# Reading a nanobody interface on a helical face

## The covered surface

The surface covered here was mostly helical. Helices supplied a nonpolar patch with acidic and basic side chains around it, and a nearby loop added more greasy surface. The target was an unannotated protein from a freshwater metagenome, and the sequence shown may be only one domain of it. The binder was a nanobody, a single antibody domain that reaches its target mainly through three loops.

Target sequence: MLRDDADALDQLAETEFAAHEPLSLEIARLEKLPKAIRTRVLRLAIYAAGAPTGSLGADHITPIEAFITDWSGQGPSDLPGGVRVSRISGRLSLSR

Starting binder sequence: QVQLQESGGGLVQPGGSLRLSCAASGSTFIPAFMGWYRQDPGKGRELVALINVAGTANYAGSVKGRFTISRDNAKNTVYLEMSSLKPEDTAVYYCNAILLIGGGGALSFWGQGTQVTVSS

Backbone model:
């Protein structure tokens, strides 16, 4: 059932995020993840940085994923709630 | 709707201890993460500690070895045992809960904060 598969992906992402420094994620680890897990980890990290409940859409996540999968030296991305995400020294850094 | 209720803040002397508690009510699901953040005057907000359902904990370097986060999943409650407190630990401490709502969605909830003051 599709719901059972989504719950499994959520649990895998939970476990993966718990293994990171929560506001400084290692790009090399994120790069190796399947997209379905990586995007879930990114949402968890952004909420942990202080983004408001229900504020994140695909248009917020796509630029952040590009820091990992399509890196060309882009500047920081500003997200709801004053959360800022940047790639610094091989890490995805989240601040508020 | 999920509500977070913090307790245990207060005034304590350097070297002292406090135990913060935060209960999440109104949720039919166990939060995937619960955690503590702090914001002191003139400084930015800082993650202090975060803990998942399985009990895996992460700490800010500045509190590692002095603070312990734990959770009681049956009560949807997170605790922060703070020991060897220093004046630089003075801050408003905020509780956070992150719920997974399926389909890759998540919700984040925050408490109103509790003051911790470490002063002689």
């Amino acid at each position: 059932m599709l719901r059972d598969d989504a719950d499994a992906l959520d649990q895998l992402a939970e476990t993966e995020f718990a293994a990171h420094e929560p506001l400084s994620l290692e790009i090399a680890r994120l790069e190796k993840l399947p997209k379905a897990i990586r995007t879930r980890v990114l949402r968890l990290a952004i909420y942990a940085a202080g983004a408001p409940t229900g504020s994140l859409g695909a248009d917020h996540i796509t630029p952040i994923e590009a820091f990992i999968t399509d890196w060309s030296g882009q500047g920081p991305s500003d997200l709801p709630g004053g959360v800022r995400v940047s790639r610094i020294s091989g890490r995805l850094s989240l601040s508020r | 709707q999920v509500q977070l209720q913090e307790s245990g803040g207060g005034l304590v002397q350097p070297g002292g201890s406090l135990r913060l508690s935060c209960a999440a009510s109104g949720s039919t699901f166990i939060p995937a993460f619960m955690g503590w953040y702090r914001q002191d005057p003139g400084k930015g907000r800082e993650l202090v500690a975060l803990i998942n359902v399985a009990g895996t904990a992460n700490y800010a370097g500045s509190v590692k070895g002095r603070f312990t986060i734990s959770r009681d999943n049956a009560k949807n409650t997170v605790y922060l045992e703070m020991s060897s407190l220093k004046p630089e630990d003075t801050a408003v401490y905020y509780c956070n809960a992150i719920l997974l709502i399926g389909g890759g969605g998540a919700l984040s909830f925050w408490g109103q904060g509790t003051q911790v003051t470490v002063s002689s």

Residues are numbered sequentially along each chain as shown, not by an antibody scheme. On the target, Phe17, Ala18, Leu44, Tyr47 and Ala48 formed the nonpolar patch. Pro22 and Leu23 lay in the adjoining loop, Asp10, Glu14 and Glu21 carried negative charge, and Arg40 and Arg43 carried positive charge.

In the starting binder, Ala32 and Phe33 of the first loop met the helices. Leu50, Asn52, Thr56 and Asn58 of the second loop covered Phe17, Ala18 and Pro22. The third loop placed Leu100 by Asp10 and Leu44, Ile98 and Ala106 by Tyr47, and Leu107 and Ser108 by Thr53. From the framework, Tyr37 hydrogen-bonded through its side chain to the backbone of Ala48.

Structures and outcomes alike were computed, not measured: a model's judgement of each interface, with no laboratory test, decided how a candidate fared. Each candidate altered the reference, meaning the best design so far. It is worth guessing each result from the chemistry before reading on.

## Where the three loops meet the helices

The first candidate was Leu50Phe/Ile98Glu/Gly104Met. In the reference, Leu50 lay against the target's Phe17 and Pro22, and Ile98 against Tyr47 and Ala48, while Gly104 only grazed Asp10, Arg40 and Arg43. Relative to the reference, predicted binding deteriorated greatly, so the starting design remained the reference. The model could not place this complex reliably, which leaves no new contacts to read. One plausible cause is the negative charge of Glu98 in a nonpolar setting, but the three swaps were not separated.

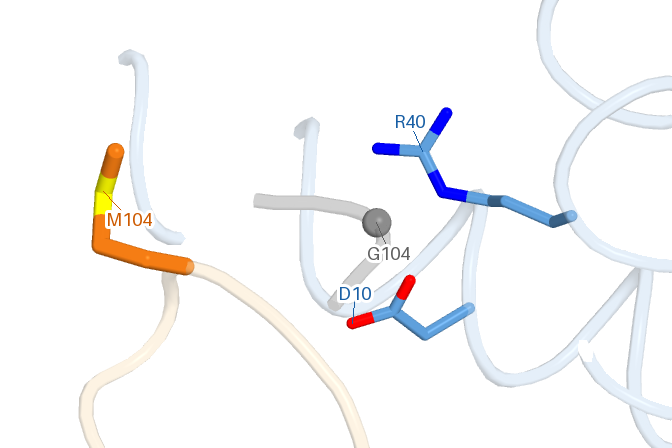
Gly104Met is shown laid onto the earlier design's pose, with the old side chain gray, the new one orange and the target's Asp10 and Arg40 blue. Only one of the repeated predictions is pictured each time, with dashes for its possible hydrogen bonds; a bond that most other predictions lack is treated as absent in the text.

Next came Phe33Leu/Val53Ile/Leu100Ile. Phe33 touched the target's Glu14, Phe17, Ala18 and Leu44. Val53 came only lightly near Glu14, and Leu100 sat against Asp10 and Leu44. This variant was predicted to engage the target less strongly than the reference did, and it was not carried forward. Its pose, too, was uncertain. All three swaps exchanged one nonpolar side chain for another, so polarity offers no explanation, and the result cannot be assigned to any one of them.

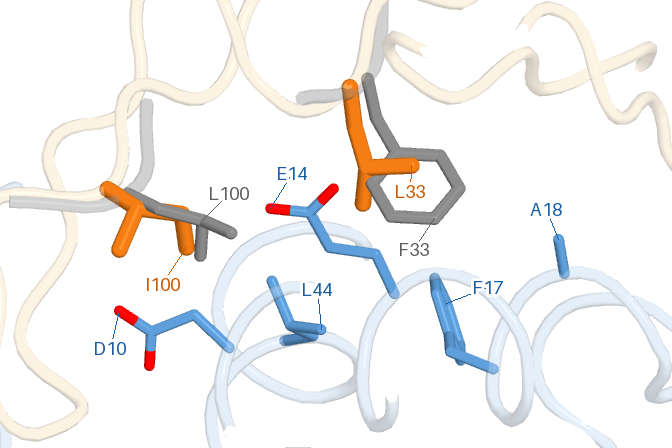
Phe33Leu and Leu100Ile are shown beside the target's Asp10, Glu14, Phe17, Ala18 and Leu44.

Ala32Pro changed a single residue of the first loop. Ala32 had touched only Glu14 on the target. The variant was predicted to bind more tightly than the reference, and it became the new reference. Pro32 met both Glu14 and Leu44, and the whole pose shifted. Phe33 gave up Glu14 and Ala18 but gained Tyr47 and Ala48, Leu50 reached Leu23, and Tyr37 lost its packing against Ala48. Proline's larger nonpolar side chain probably suited Leu44 better than alanine's small one.

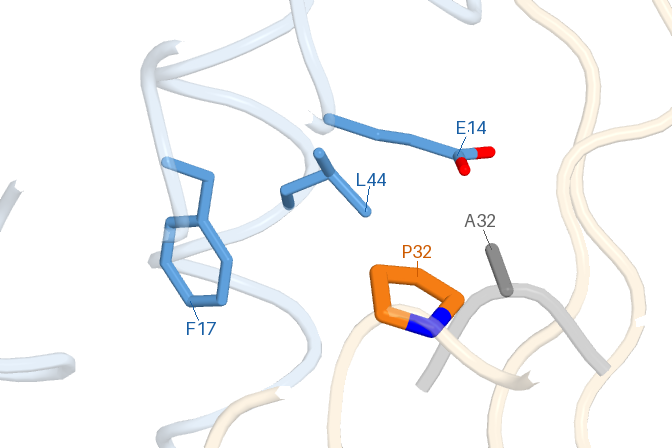
Ala32Pro is shown with the target's Glu14, Phe17 and Leu44.

## The far end and middle of the third loop

Ser108Leu altered the far end of the third loop, where Ser108 rested against the target's Thr53. With Leu108 in place, predicted binding was much weaker than for the reference, which stayed as it was. No dependable pose came with the prediction, so the new side chain's surroundings are unknown. Leucine is bulkier than serine and lacks its hydroxyl group, and either difference could have disturbed this spot.

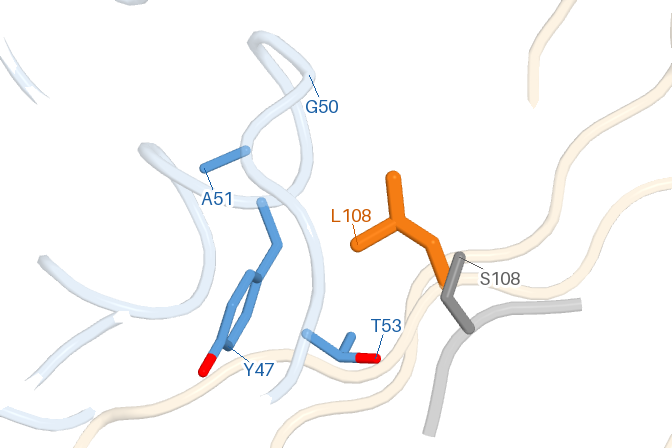
Ser108Leu is shown laid onto the earlier design's pose, near the target's Tyr47, Gly50, Ala51 and Thr53.

Gly102Trp placed the largest natural side chain where there had been none. Gly102 made its contact through its own backbone, which hydrogen-bonded to the target's Asp10. The swap was predicted to leave the binder's hold on the target far looser than the reference's, and it was dropped. The modelled arrangement was too uncertain to show what Trp102 touched. Sheer bulk is the likeliest problem, since a large ring system would need room close to Asp10.

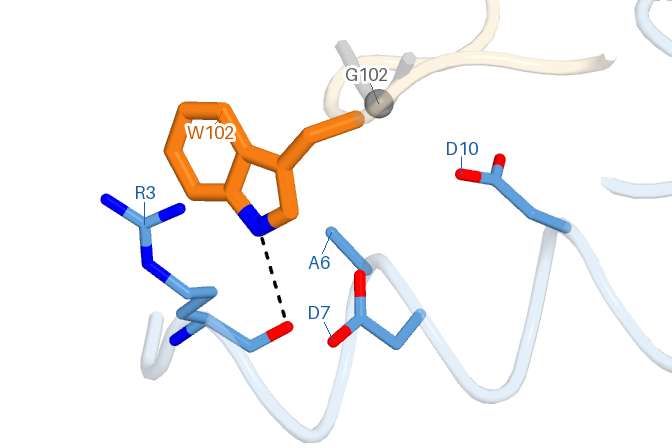
Gly102Trp is shown near the target's Arg3, Ala6, Asp7 and Asp10.

## The edge of the second loop

Asn58Gly removed a side chain at the edge of the second loop, where Asn58 lay against the target's Leu23. Relative to the reference, predicted binding deteriorated greatly, and Asn58 was kept. Gly58 merely skimmed Pro22. Elsewhere, Pro32 lost Leu44, Phe33 lost Tyr47, and the side chain of Asn52 lost its hydrogen bond to the backbone of His20. Glycine has no side chain with which to cover the target's loop, which probably contributed.

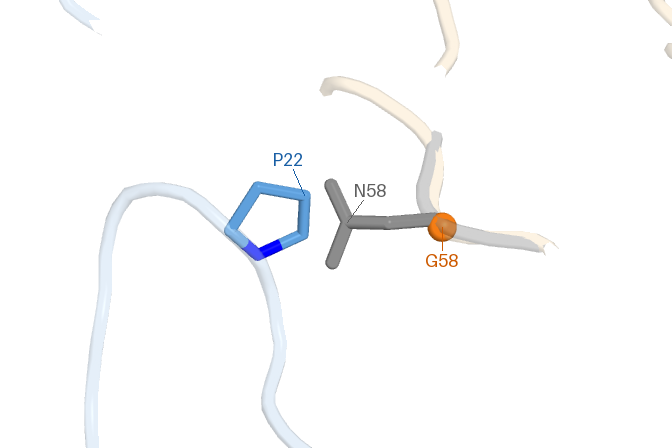
Asn58Gly is shown with the old binder laid onto the new pose, beside the target's Pro22.

## The first loop beside the third

Pro32Gly/Leu100Tyr altered two neighbouring parts of the interface. Pro32 touched the target's Glu14 and Leu44, and Leu100 touched Asp10, Glu14 and Leu44. This variant was predicted to engage the target much less strongly than the reference did, so both original residues stayed. The complex could not be modelled with confidence. Glycine took away nonpolar surface, while tyrosine brought extra bulk and a polar group. Either could have hurt, and the pair does not reveal which did.

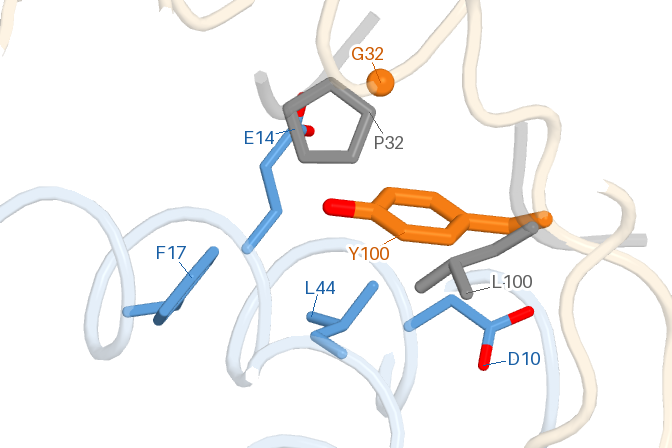
Pro32Gly and Leu100Tyr are shown near the target's Asp10, Glu14, Phe17 and Leu44.

Pro32Ala/Ile101Thr returned position 32 to its starting residue and also altered Ile101, which had only light contact with the target's Asp10. The candidate was predicted to bind far less tightly than the reference, and Pro32 and Ile101 remained. Ala32 kept Glu14 but not Leu44, and Thr101 held no steady contact. The pose shifted again: Phe33 went back to Glu14 and Ala18 and left Tyr47 and Ala48, Tyr37 regained Ala48, and Leu50 lost Leu23. The smaller alanine probably cost nonpolar contact, though the share owed to Thr101 is unknown.

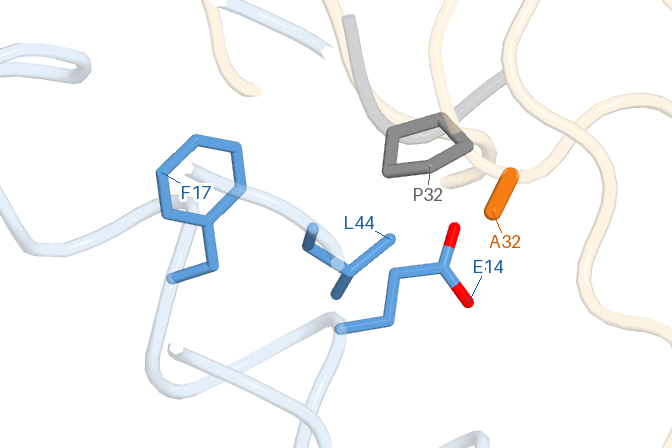
Pro32Ala is shown with the target's Glu14, Phe17 and Leu44.

Leu100Ile was then tried alone. Leu100 still lay against the target's Asp10, Glu14 and Leu44. With Ile100 in place, predicted binding was much weaker than for the reference, and Leu100 was retained. The model gave no trustworthy pose. Isoleucine matches leucine in size and nonpolar character, differing only in where it branches, so the available contacts do not explain so large a drop.

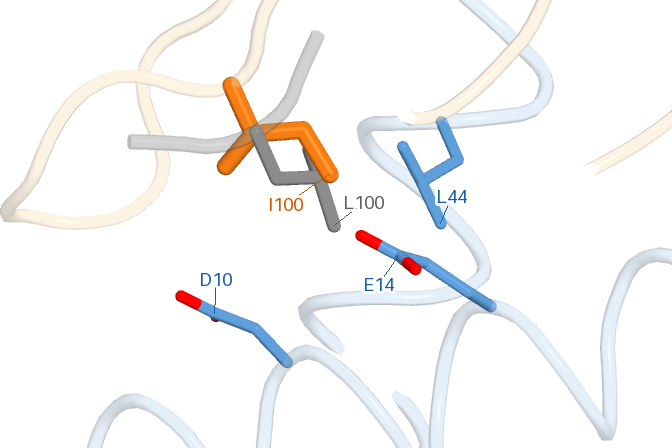
Leu100Ile is shown beside the target's Asp10, Glu14 and Leu44.

Ile101Leu made the same kind of exchange in reverse at the next position, where Ile101 lightly touched the target's Asp10. The swap was predicted to leave the binder's hold looser than the reference's, and Ile101 stayed. Leu101 had the same light contact with Asp10. Asn52 gained packing against Ala18, but Gly102 lost its backbone hydrogen bond to Asp10. That lost bond may account for the decline.

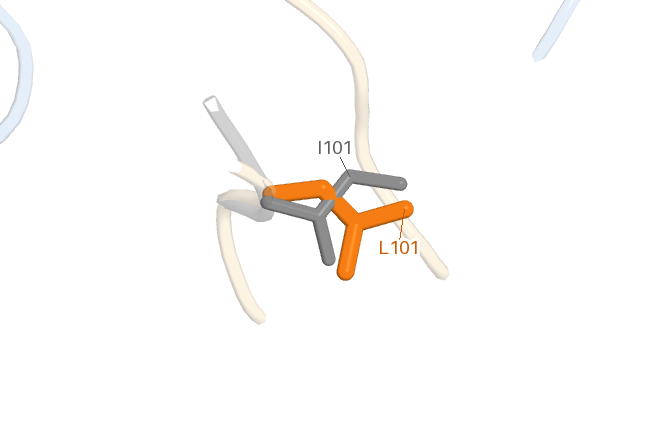
Ile101Leu is shown in a close-up where no target residue is near enough to be drawn.

Phe33Ile/Leu100Ile/Leu107Arg joined swaps in the first and third loops. Phe33 touched the target's Phe17, Leu44, Tyr47 and Ala48, Leu100 touched Asp10, Glu14 and Leu44, and Leu107 only skirted Thr53. Relative to the reference, predicted binding persisted essentially unchanged, and the reference was kept. Ile33 held on to Phe17 and Ala48, Ile100 kept all three of leucine's partners, and Arg107 still skirted Thr53. The backbone hydrogen bond from Gly102 to Asp10 gave way to ones from Gly103 and Gly104, which may have offset the contacts lost at position 33. Why Ile100 was tolerated here but not alone remains unclear.

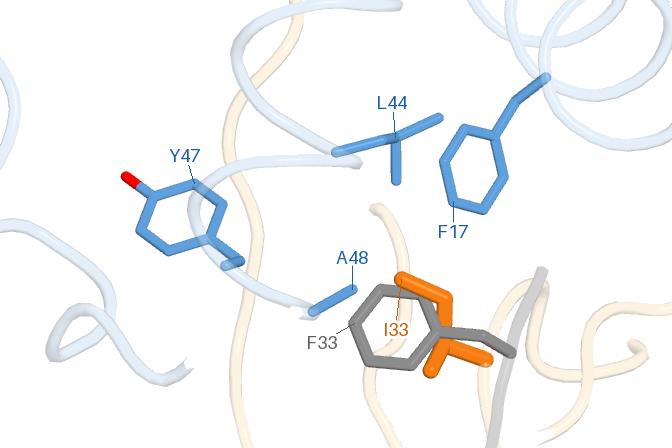
Phe33Ile is shown with the target's Phe17, Leu44, Tyr47 and Ala48.

## The second loop and its neighbours

Phe33Val/Thr56Arg paired a smaller nonpolar residue in the first loop with a long, positively charged one in the second. Phe33 had the same four partners as before, and Thr56 lay against the target's Glu21 and Pro22. This variant was predicted to engage the target more strongly than the reference did, and both swaps were carried forward. Val33 kept Phe17 and Ala48. The side chain of Arg56 hydrogen-bonded to the backbone of Ala18 and lay along Ala19 and His20, while Asn52 gained Phe17. Arginine's length and polarity probably helped it reach that backbone, but the two swaps were not tested apart.

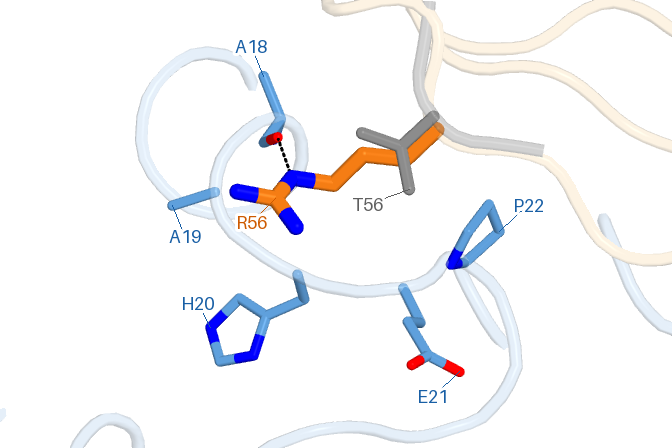
Thr56Arg is shown among the target's Ala18, Ala19, His20, Glu21 and Pro22.

Leu50Tyr/Gly103Arg/Leu107Ile came next. Leu50 lay against the target's Pro22, Leu23 and Ala48, Gly103 passed close to Arg40, and Leu107 hardly met Thr53. The candidate was predicted to bind far less tightly than the reference, and none of its swaps was kept. Tyr50 covered the same three residues, Arg103 lightly touched Ala6 and Arg40, and Ile107 stayed near Thr53. Val33 gained Leu44 and Arg56 formed a salt bridge with Glu21, yet the side chains of Tyr37 and Asn52 lost their hydrogen bonds to the backbones of Ala48 and His20. Arg103 also brought positive charge near the target's Arg40, a likely but unisolated penalty.

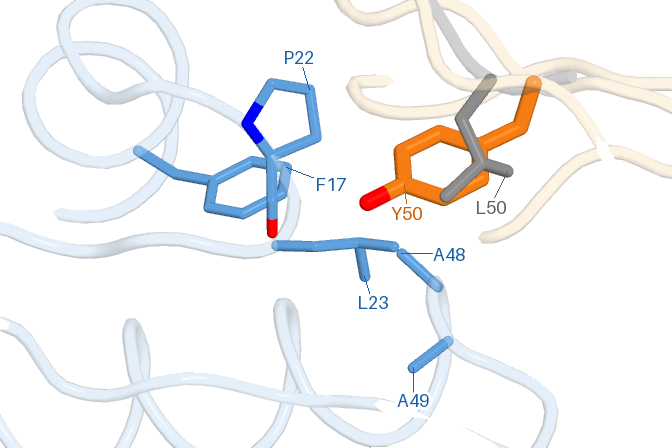
Leu50Tyr is shown beside the target's Phe17, Pro22, Leu23, Ala48 and Ala49.

Asn58Ser returned to the edge of the second loop. Asn58 now packed against the target's Leu23 and hydrogen-bonded through its side chain to that residue's backbone. With Ser58 in place, predicted binding was stronger than for the reference, and the variant took over that role. Ser58 kept the side-chain hydrogen bond, stayed against Leu23 and added Pro22. Asn52 gained a side-chain hydrogen bond to the backbone of Phe17. Serine is smaller than asparagine but still polar, which probably let it sit closer to the loop without giving up the bond.

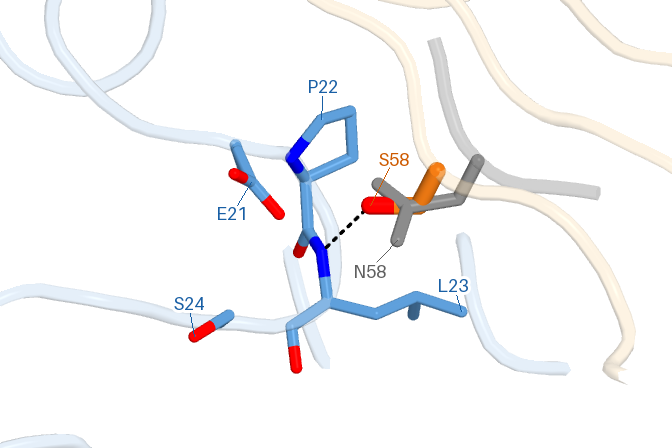
Asn58Ser is shown near the target's Glu21, Pro22, Leu23 and Ser24.

Pro32Arg tested a positive charge in the first loop, where Pro32 touched the target's Glu14 and Leu44. The swap was predicted to leave the binder's hold far looser than the reference's, so proline stayed. Arg32 did form a salt bridge with Glu14, but contact with Leu44 was gone. Leu47 gained Leu23, and Gly103 gained a backbone hydrogen bond to Asp10. Against that, Asn52 lost both its packing and its hydrogen bond at Phe17, and Arg56 lost its bond to the backbone of Ala18. The new charge pair apparently did not make up for the lost nonpolar and polar contacts.

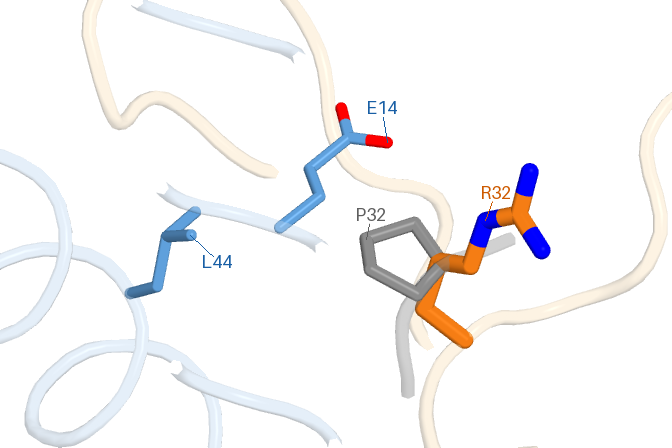
Pro32Arg is shown with the target's Glu14 and Leu44.

Val53Arg/Arg56Ile/Gly104Glu rearranged charge across the second and third loops. Val53 had only light contact with the target's Ala18. Arg56 hydrogen-bonded to the backbones of Ala18 and Ala19 and lay against Ala19 and His20, and Gly104 sat near Arg40 and Arg43. Relative to the reference, predicted binding improved, and all three swaps were adopted. Arg53 formed a salt bridge with Glu14, Ile56 packed against Glu21, and Glu104 lay against Arg43. Val33 gained Leu44, Ile98 gained Ala48, and the backbone of Leu100 hydrogen-bonded to Glu14. Opposite charges facing each other at positions 53 and 104 probably helped, though the swaps were judged only together.

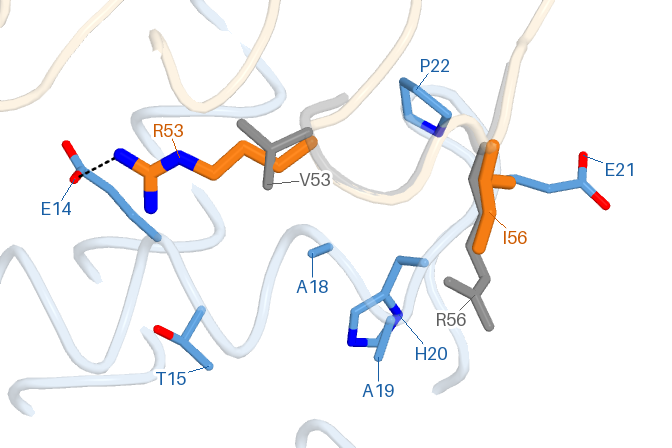
Val53Arg and Arg56Ile are shown near the target's Glu14, Thr15, Ala18, Ala19, His20, Glu21 and Pro22.

## The assembled interface

That last candidate was the overall best. It carried Ala32Pro, Phe33Val, Val53Arg, Thr56Ile, Asn58Ser and Gly104Glu relative to the start, and its predicted binding was far stronger than the starting design's. The model was confident of its interface.

Final binder sequence: QVQLQESGGGLVQPGGSLRLSCAASGSTFIPPVMGWYRQDPGKGRELVALINRAGIASYAGSVKGRFTISRDNAKNTVYLEMSSLKPEDTAVYYCNAILLIGGEGALSFWGQGTQVTVSS

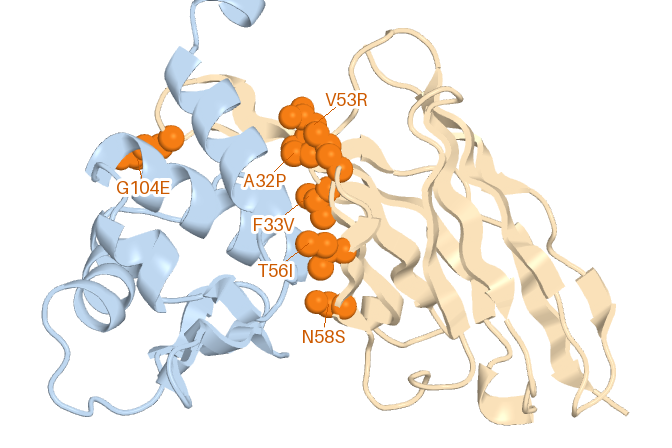
The whole final complex is shown with the target pale blue, the binder pale orange and the side chains that differ from the start as orange spheres.

## What this target wants from a binder

The predictions favored a nonpolar core with polar and charged contacts around it. At position 32, proline did best: glycine and alanine fared worse in combinations, and arginine fared worse alone despite its salt bridge with Glu14. Position 33 accepted valine within a successful pair, so a large aromatic ring was not essential there. Leu50 and Ile98 covered nonpolar surface in the final design, and the swaps tried at either came only in groups that lost ground.

Leu100 is best kept, with some doubt, because isoleucine failed alone but was tolerated in one combination. Ile101 was favored over leucine, and Gly102 over tryptophan, beside Asp10. At the other end of that loop, Ser108 was favored over leucine.

In the second loop, position 58 called for a small polar side chain that could bond to the backbone of Leu23. Serine was favored over asparagine, and glycine was poor. Position 56 is less settled, since arginine and then isoleucine each appeared in an improved group. Arginine at 53, facing Glu14, and glutamate at 104, facing Arg43, look promising, but neither was tested alone.

The predictions therefore advise against stripping nonpolar contact from Leu44, adding bulk beside Asp10, or trading the core for a single salt bridge. They also suggest caution about placing positive charge near Arg40.